Sequence replacements in an antibody Fv against a DUF5615 protein

Our target was a bacterial DUF5615 family PIN-like protein: MKPLDFPLLADENIHPEVIVYLRESGYDIVSVSERGLSGQSDDAILNIAFQDRRIILTHDSDFGRLAILQDLPFVGIIYLRPGHIQASFTIKTIEVIQKQALSVQEKFILVAERTGNSVKIRLRQR

Our starting Fv, numbered sequentially along each chain, was: VH: EVQLVESGGNLVQPGGSLRLSCEVSGFTLSEYVMSWVRQAPGQGLEWLSIIYTLSVTHYAESVKDRFTISRPDSKNTLYLQMNSLRAEDTGTYFCARPDPGLGGAIAVWGQGTTVTVSS VL: DIQMTQSPSSLSASVGDRVTITCQASQDISNRLNWYQQKPGKAPKLLIYGASRLHTGVSSKFSGSGSGTHFTLTISSLQPEDIATYYCQQNYIPYISFGGGTKVEIK

Every structure and every effect of a replacement was inferred from a computational prediction, not measured.

1. The first mutant combined heavy-chain G101->R with light-chain Y92->D. The glycine had no stable target contact, while the tyrosine lay against target K2 and hydrogen-bonded to D5 and Y27. With these replacements, predicted affinity rose, and the mutant became the running best. Light-chain D92 formed a salt bridge with target K2, and light-chain R32 gained one with target D5. Since the new arginine found no steady partner, this charge pairing seemed the likelier cause, though neither replacement was tested alone.

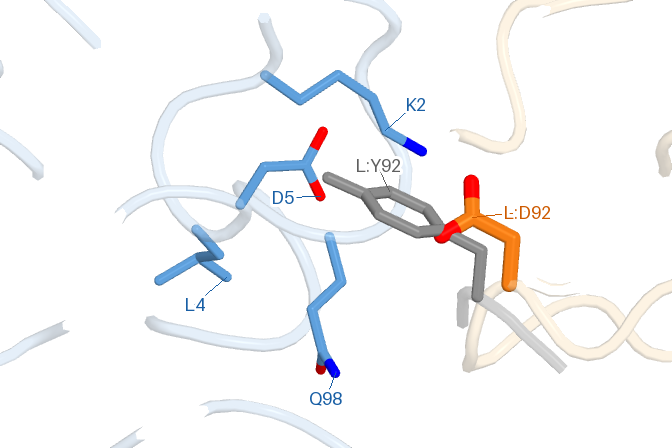
Light-chain Y92->D is shown with the old side chain gray, the new one orange, and target K2, L4, D5 and Q98 blue. Here and below, any dashes link polar atoms that lie close in one sampled model; the text goes by what most predictions agree on, which may be fewer bonds.

2. Next came heavy-chain L54->Y and H58->L. The leucine had touched target E17 and V20; the histidine had touched target Y21 and hydrogen-bonded to E95. When the binder took on both, the predicted result was a large loss of binding. No reliable pose emerged, so crowding by tyrosine and loss of the histidine's bond remained guesses.

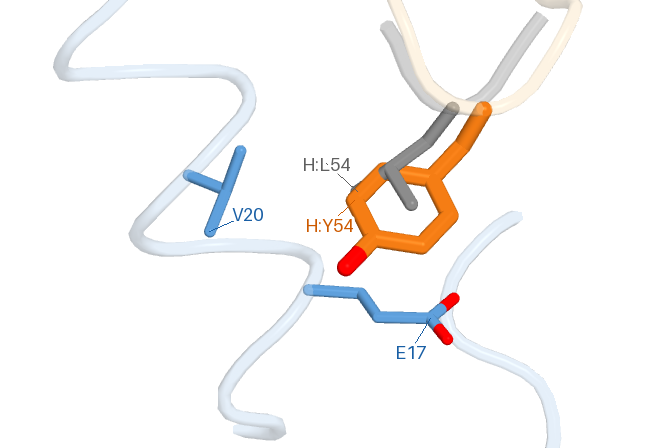
Heavy-chain L54->Y is overlaid on the earlier pose, beside target E17 and V20.

3. Heavy-chain Y52->N was paired with light-chain D28->P. The tyrosine had rested against target Y21 and E24, and the aspartate had made a backbone hydrogen bond with target K2. Per the model, the pair probably impaired recognition severely. The binder could not be placed with confidence. Losing the ring may have hurt, or proline may have distorted the light-chain loop.

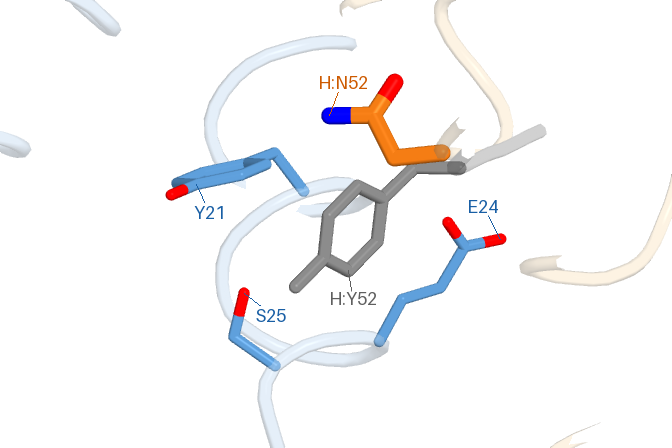
Heavy-chain Y52->N is overlaid on the earlier pose, beside target Y21, E24 and S25.

4. Heavy-chain V56->L lengthened a side chain touching target Y21 and I91. Predicted binding surpassed that of the running best, and the replacement was kept. Leucine met the same two residues, perhaps filling that hydrophobic space better, while light-chain Q27 gained contact with target A101.

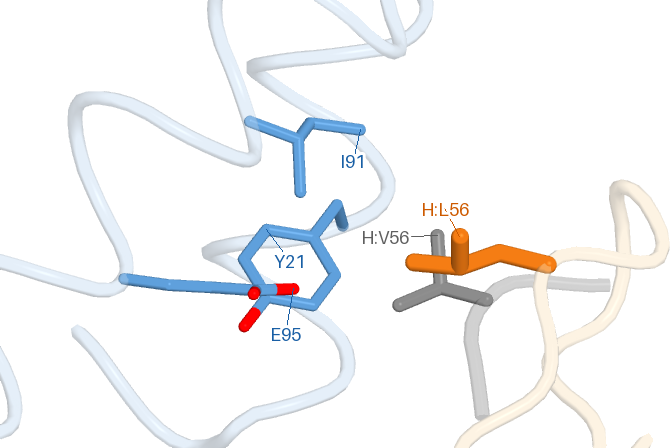
Heavy-chain V56->L appears with target Y21, I91 and E95.

5. Light-chain P94->R changed a proline nestled against target E95, Q98 and K99. Introduced into this binder, it greatly impaired modelled binding. Arginine sat near the positive charge of target K99, the pose shifted, and bonds to target E95 and D5 were lost. Repulsion may have compounded the loss of proline's compact, rigid shape.

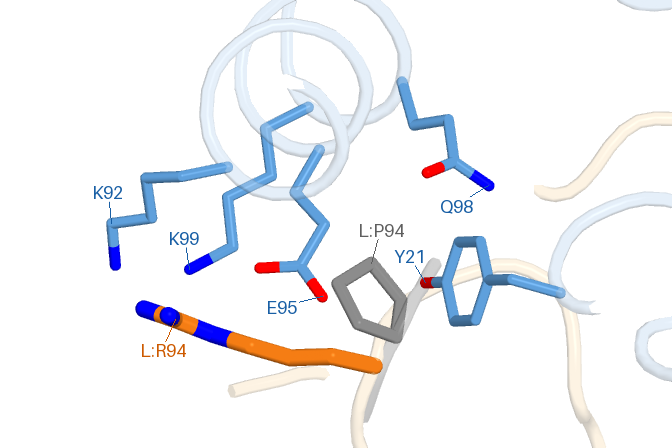
Light-chain P94->R appears with target E95, Q98 and K99.

6. Light-chain Q27->W and I93->R came together. The glutamine had touched target A101 and bonded to the K99 backbone; the isoleucine had only grazed target Q98 and K99. With both, predicted affinity stayed about where it was, so neither was kept. Tryptophan lay along target K99, Q100 and A101, and arginine reached target E24, S25, Y27 and Q98. These added contacts brought no clear benefit.

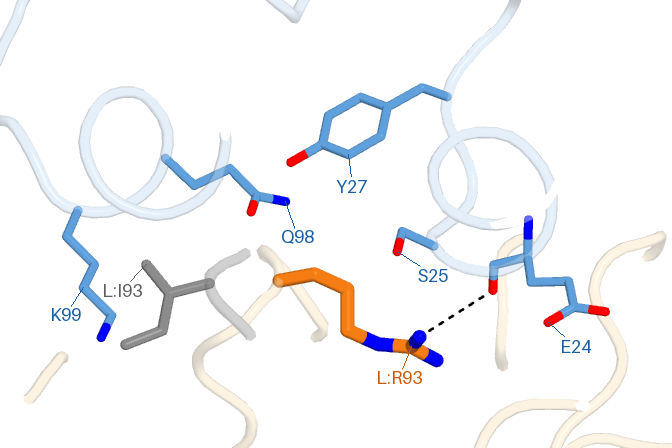
Light-chain I93->R appears with target E24, S25, Y27 and Q98.

7. Heavy-chain Y52->S removed the ring lying against target Y21. Once the binder took it on, the computed result was a loss of binding. Serine merely brushed target E24, and the light-chain contacts rearranged, losing the salt bridge to target D5. As with asparagine, a small polar side chain apparently could not replace aromatic packing.

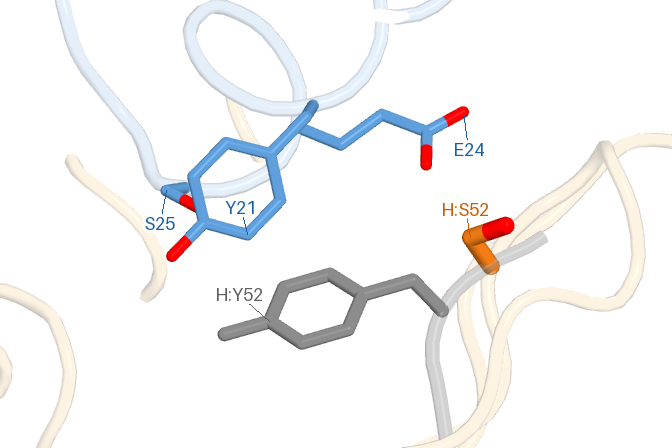
Heavy-chain Y52->S appears with target Y21, E24 and S25.

8. Light-chain R32->M accompanied light-chain P94->Q. The arginine had paired with target D5 and touched Y27; the proline had contacted target E95, Q98 and K99. Per the model, this mutant probably recognized the target far less well. With no trustworthy pose and two simultaneous changes, the blame could not be apportioned.

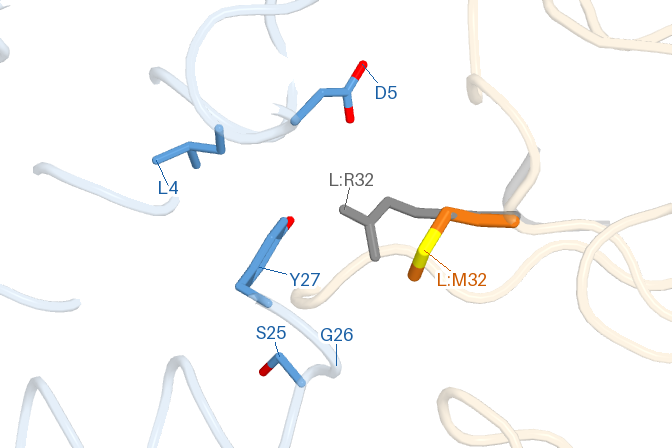
Light-chain R32->M is overlaid on the earlier pose, beside target D5, G26 and Y27.

9. Heavy-chain T53->R replaced a threonine that sat against target E24, holding it through side-chain and backbone hydrogen bonds. Predicted binding trailed that of the running best. Arginine kept the backbone bond and formed a salt bridge with that glutamate, but heavy-chain H58 lost contact with target Y21. Threonine's close fit was perhaps worth more than a flexible charge pair.

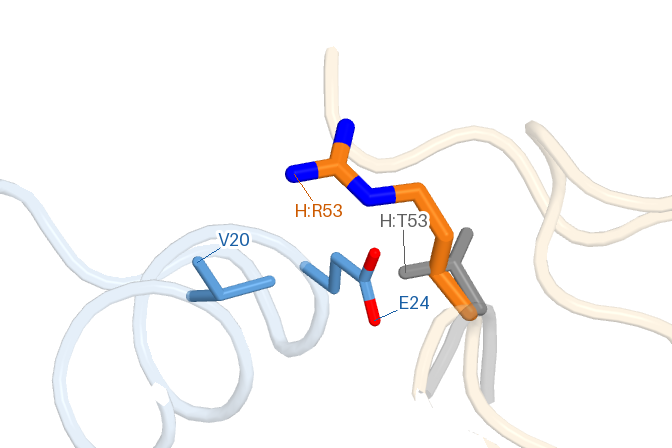
Heavy-chain T53->R appears with target V20 and E24.

10. Light-chain P94->V revisited the proline beside target E95, Q98 and K99. In this binder, it sharply impaired predicted binding, leaving no dependable pose. Valine is small and uncharged, so repulsion could not explain every loss here. Proline's restraint on the loop backbone was the likelier common thread.

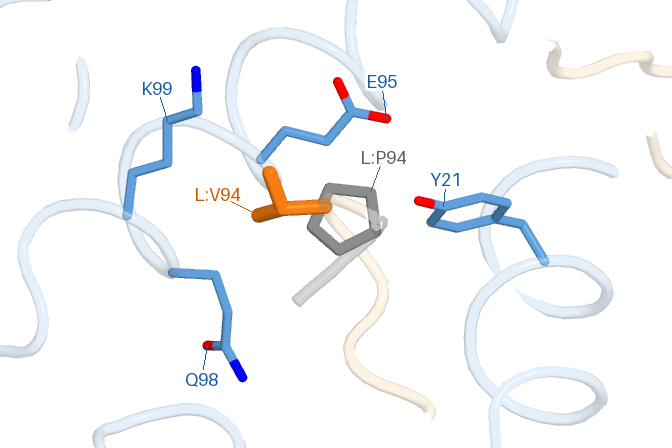
Light-chain P94->V appears with target Y21, E95, Q98 and K99.

11. Heavy-chain V33->T arrived with light-chain N31->K. The valine had touched target E24, and the asparagine had no lasting target contact. With these replacements, computed affinity rose, and both were carried forward. Threonine hydrogen-bonded to target E24, while the lysine stayed unengaged. Light-chain D92 gained bonds to target Y27 and Q98, and light-chain R32 traded target D5 for the G26 backbone. A hydroxyl plausibly suited the glutamate better than a methyl, though its contribution was not isolated.

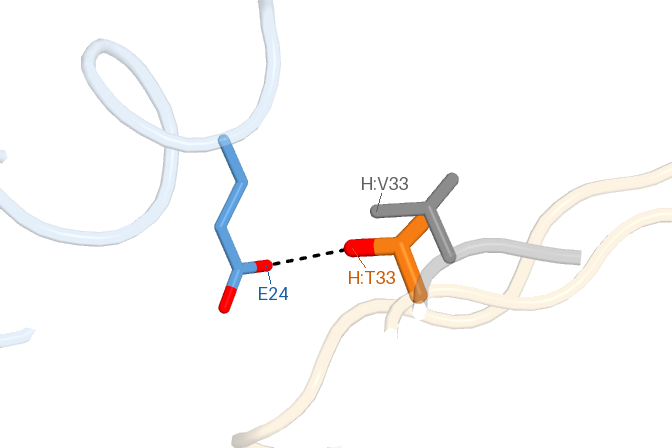
Heavy-chain V33->T appears with target E24.

12. Heavy-chain L56->V restored the original residue where leucine had touched target Y21 and I91. When the binder took valine back, the predicted result was weaker binding. Valine retained target Y21 but missed I91, supporting the idea that leucine's reach mattered.

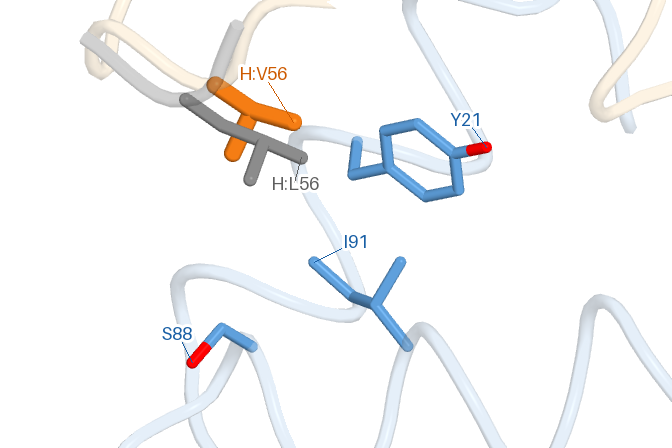
Heavy-chain L56->V appears with target Y21, S88 and I91.

13. Light-chain R32->M now came alone, removing an arginine that touched target Y27 and bonded to the G26 backbone. Per the model, it probably impaired recognition greatly. No convincing pose remained to inspect, but methionine lacks arginine's charge and hydrogen-bond donors, which this site likely needed.

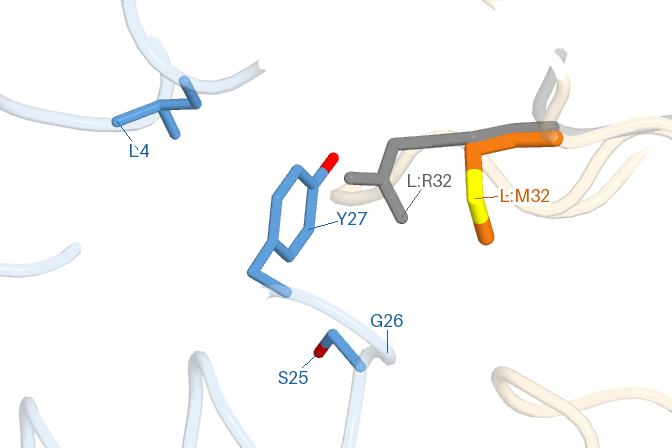
Light-chain R32->M is overlaid on the earlier pose, beside target S25, G26 and Y27.

14. Heavy-chain L54->S joined light-chain D92->Y. The leucine had covered target E17 and V20; the aspartate had bonded to target K2, Y27 and Q98. Modelled binding trailed far behind that of the running best. Serine touched only target E17, and tyrosine kept the aspartate's partners but lost the salt bridge. Either change could have mattered, as could the packing lost elsewhere against target I91.

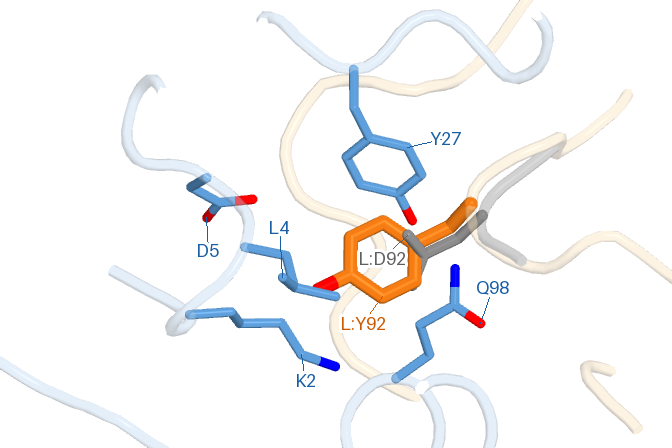
Light-chain D92->Y appears with target K2, Y27 and Q98.

15. Heavy-chain L54->I reshaped the side chain against target E17 and V20. Introduced alone, it had little effect on predicted binding and was not kept. Isoleucine preserved both contacts, suggesting that either aliphatic shape could serve.

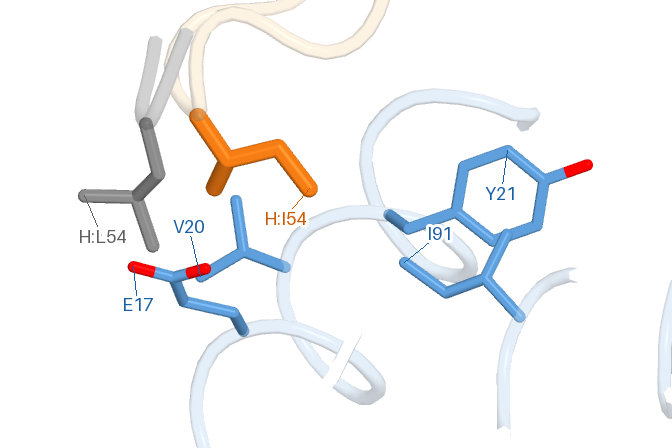
Heavy-chain L54->I appears with target E17, V20, Y21 and I91.

The overall best carried heavy-chain V33->T, V56->L and G101->R with light-chain N31->K and Y92->D. It was predicted to bind far better than the start, with moderate confidence in its interface.

Its sequence was: VH: EVQLVESGGNLVQPGGSLRLSCEVSGFTLSEYTMSWVRQAPGQGLEWLSIIYTLSLTHYAESVKDRFTISRPDSKNTLYLQMNSLRAEDTGTYFCARPDPRLGGAIAVWGQGTTVTVSS VL: DIQMTQSPSSLSASVGDRVTITCQASQDISKRLNWYQQKPGKAPKLLIYGASRLHTGVSSKFSGSGSGTHFTLTISSLQPEDIATYYCQQNDIPYISFGGGTKVEIK

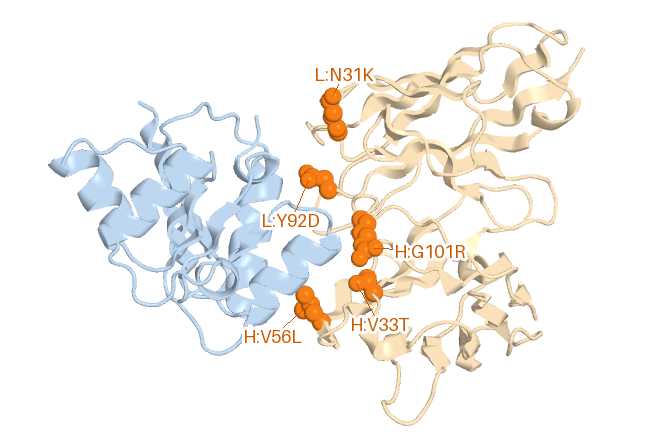
The final complex is shown with the target pale blue, the binder pale orange and the changed side chains as orange spheres.

So what did this target want? On the heavy chain, the predictions favored small hydrogen-bonding residues, T33 and T53, around target E24. They also favored aromatic Y52 against target Y21, leucine or isoleucine at 54 against target E17 and V20, and L56 reaching target I91, with H58 retained beside target E95. On the light chain, they favored R32 by target G26 and Y27, acidic D92 opposite target K2, and rigid P94 against target E95 and K99. They argued against shrinking heavy-chain 52 or 56, putting arginine at heavy-chain 53 and, most strongly, giving up light-chain R32 or P94.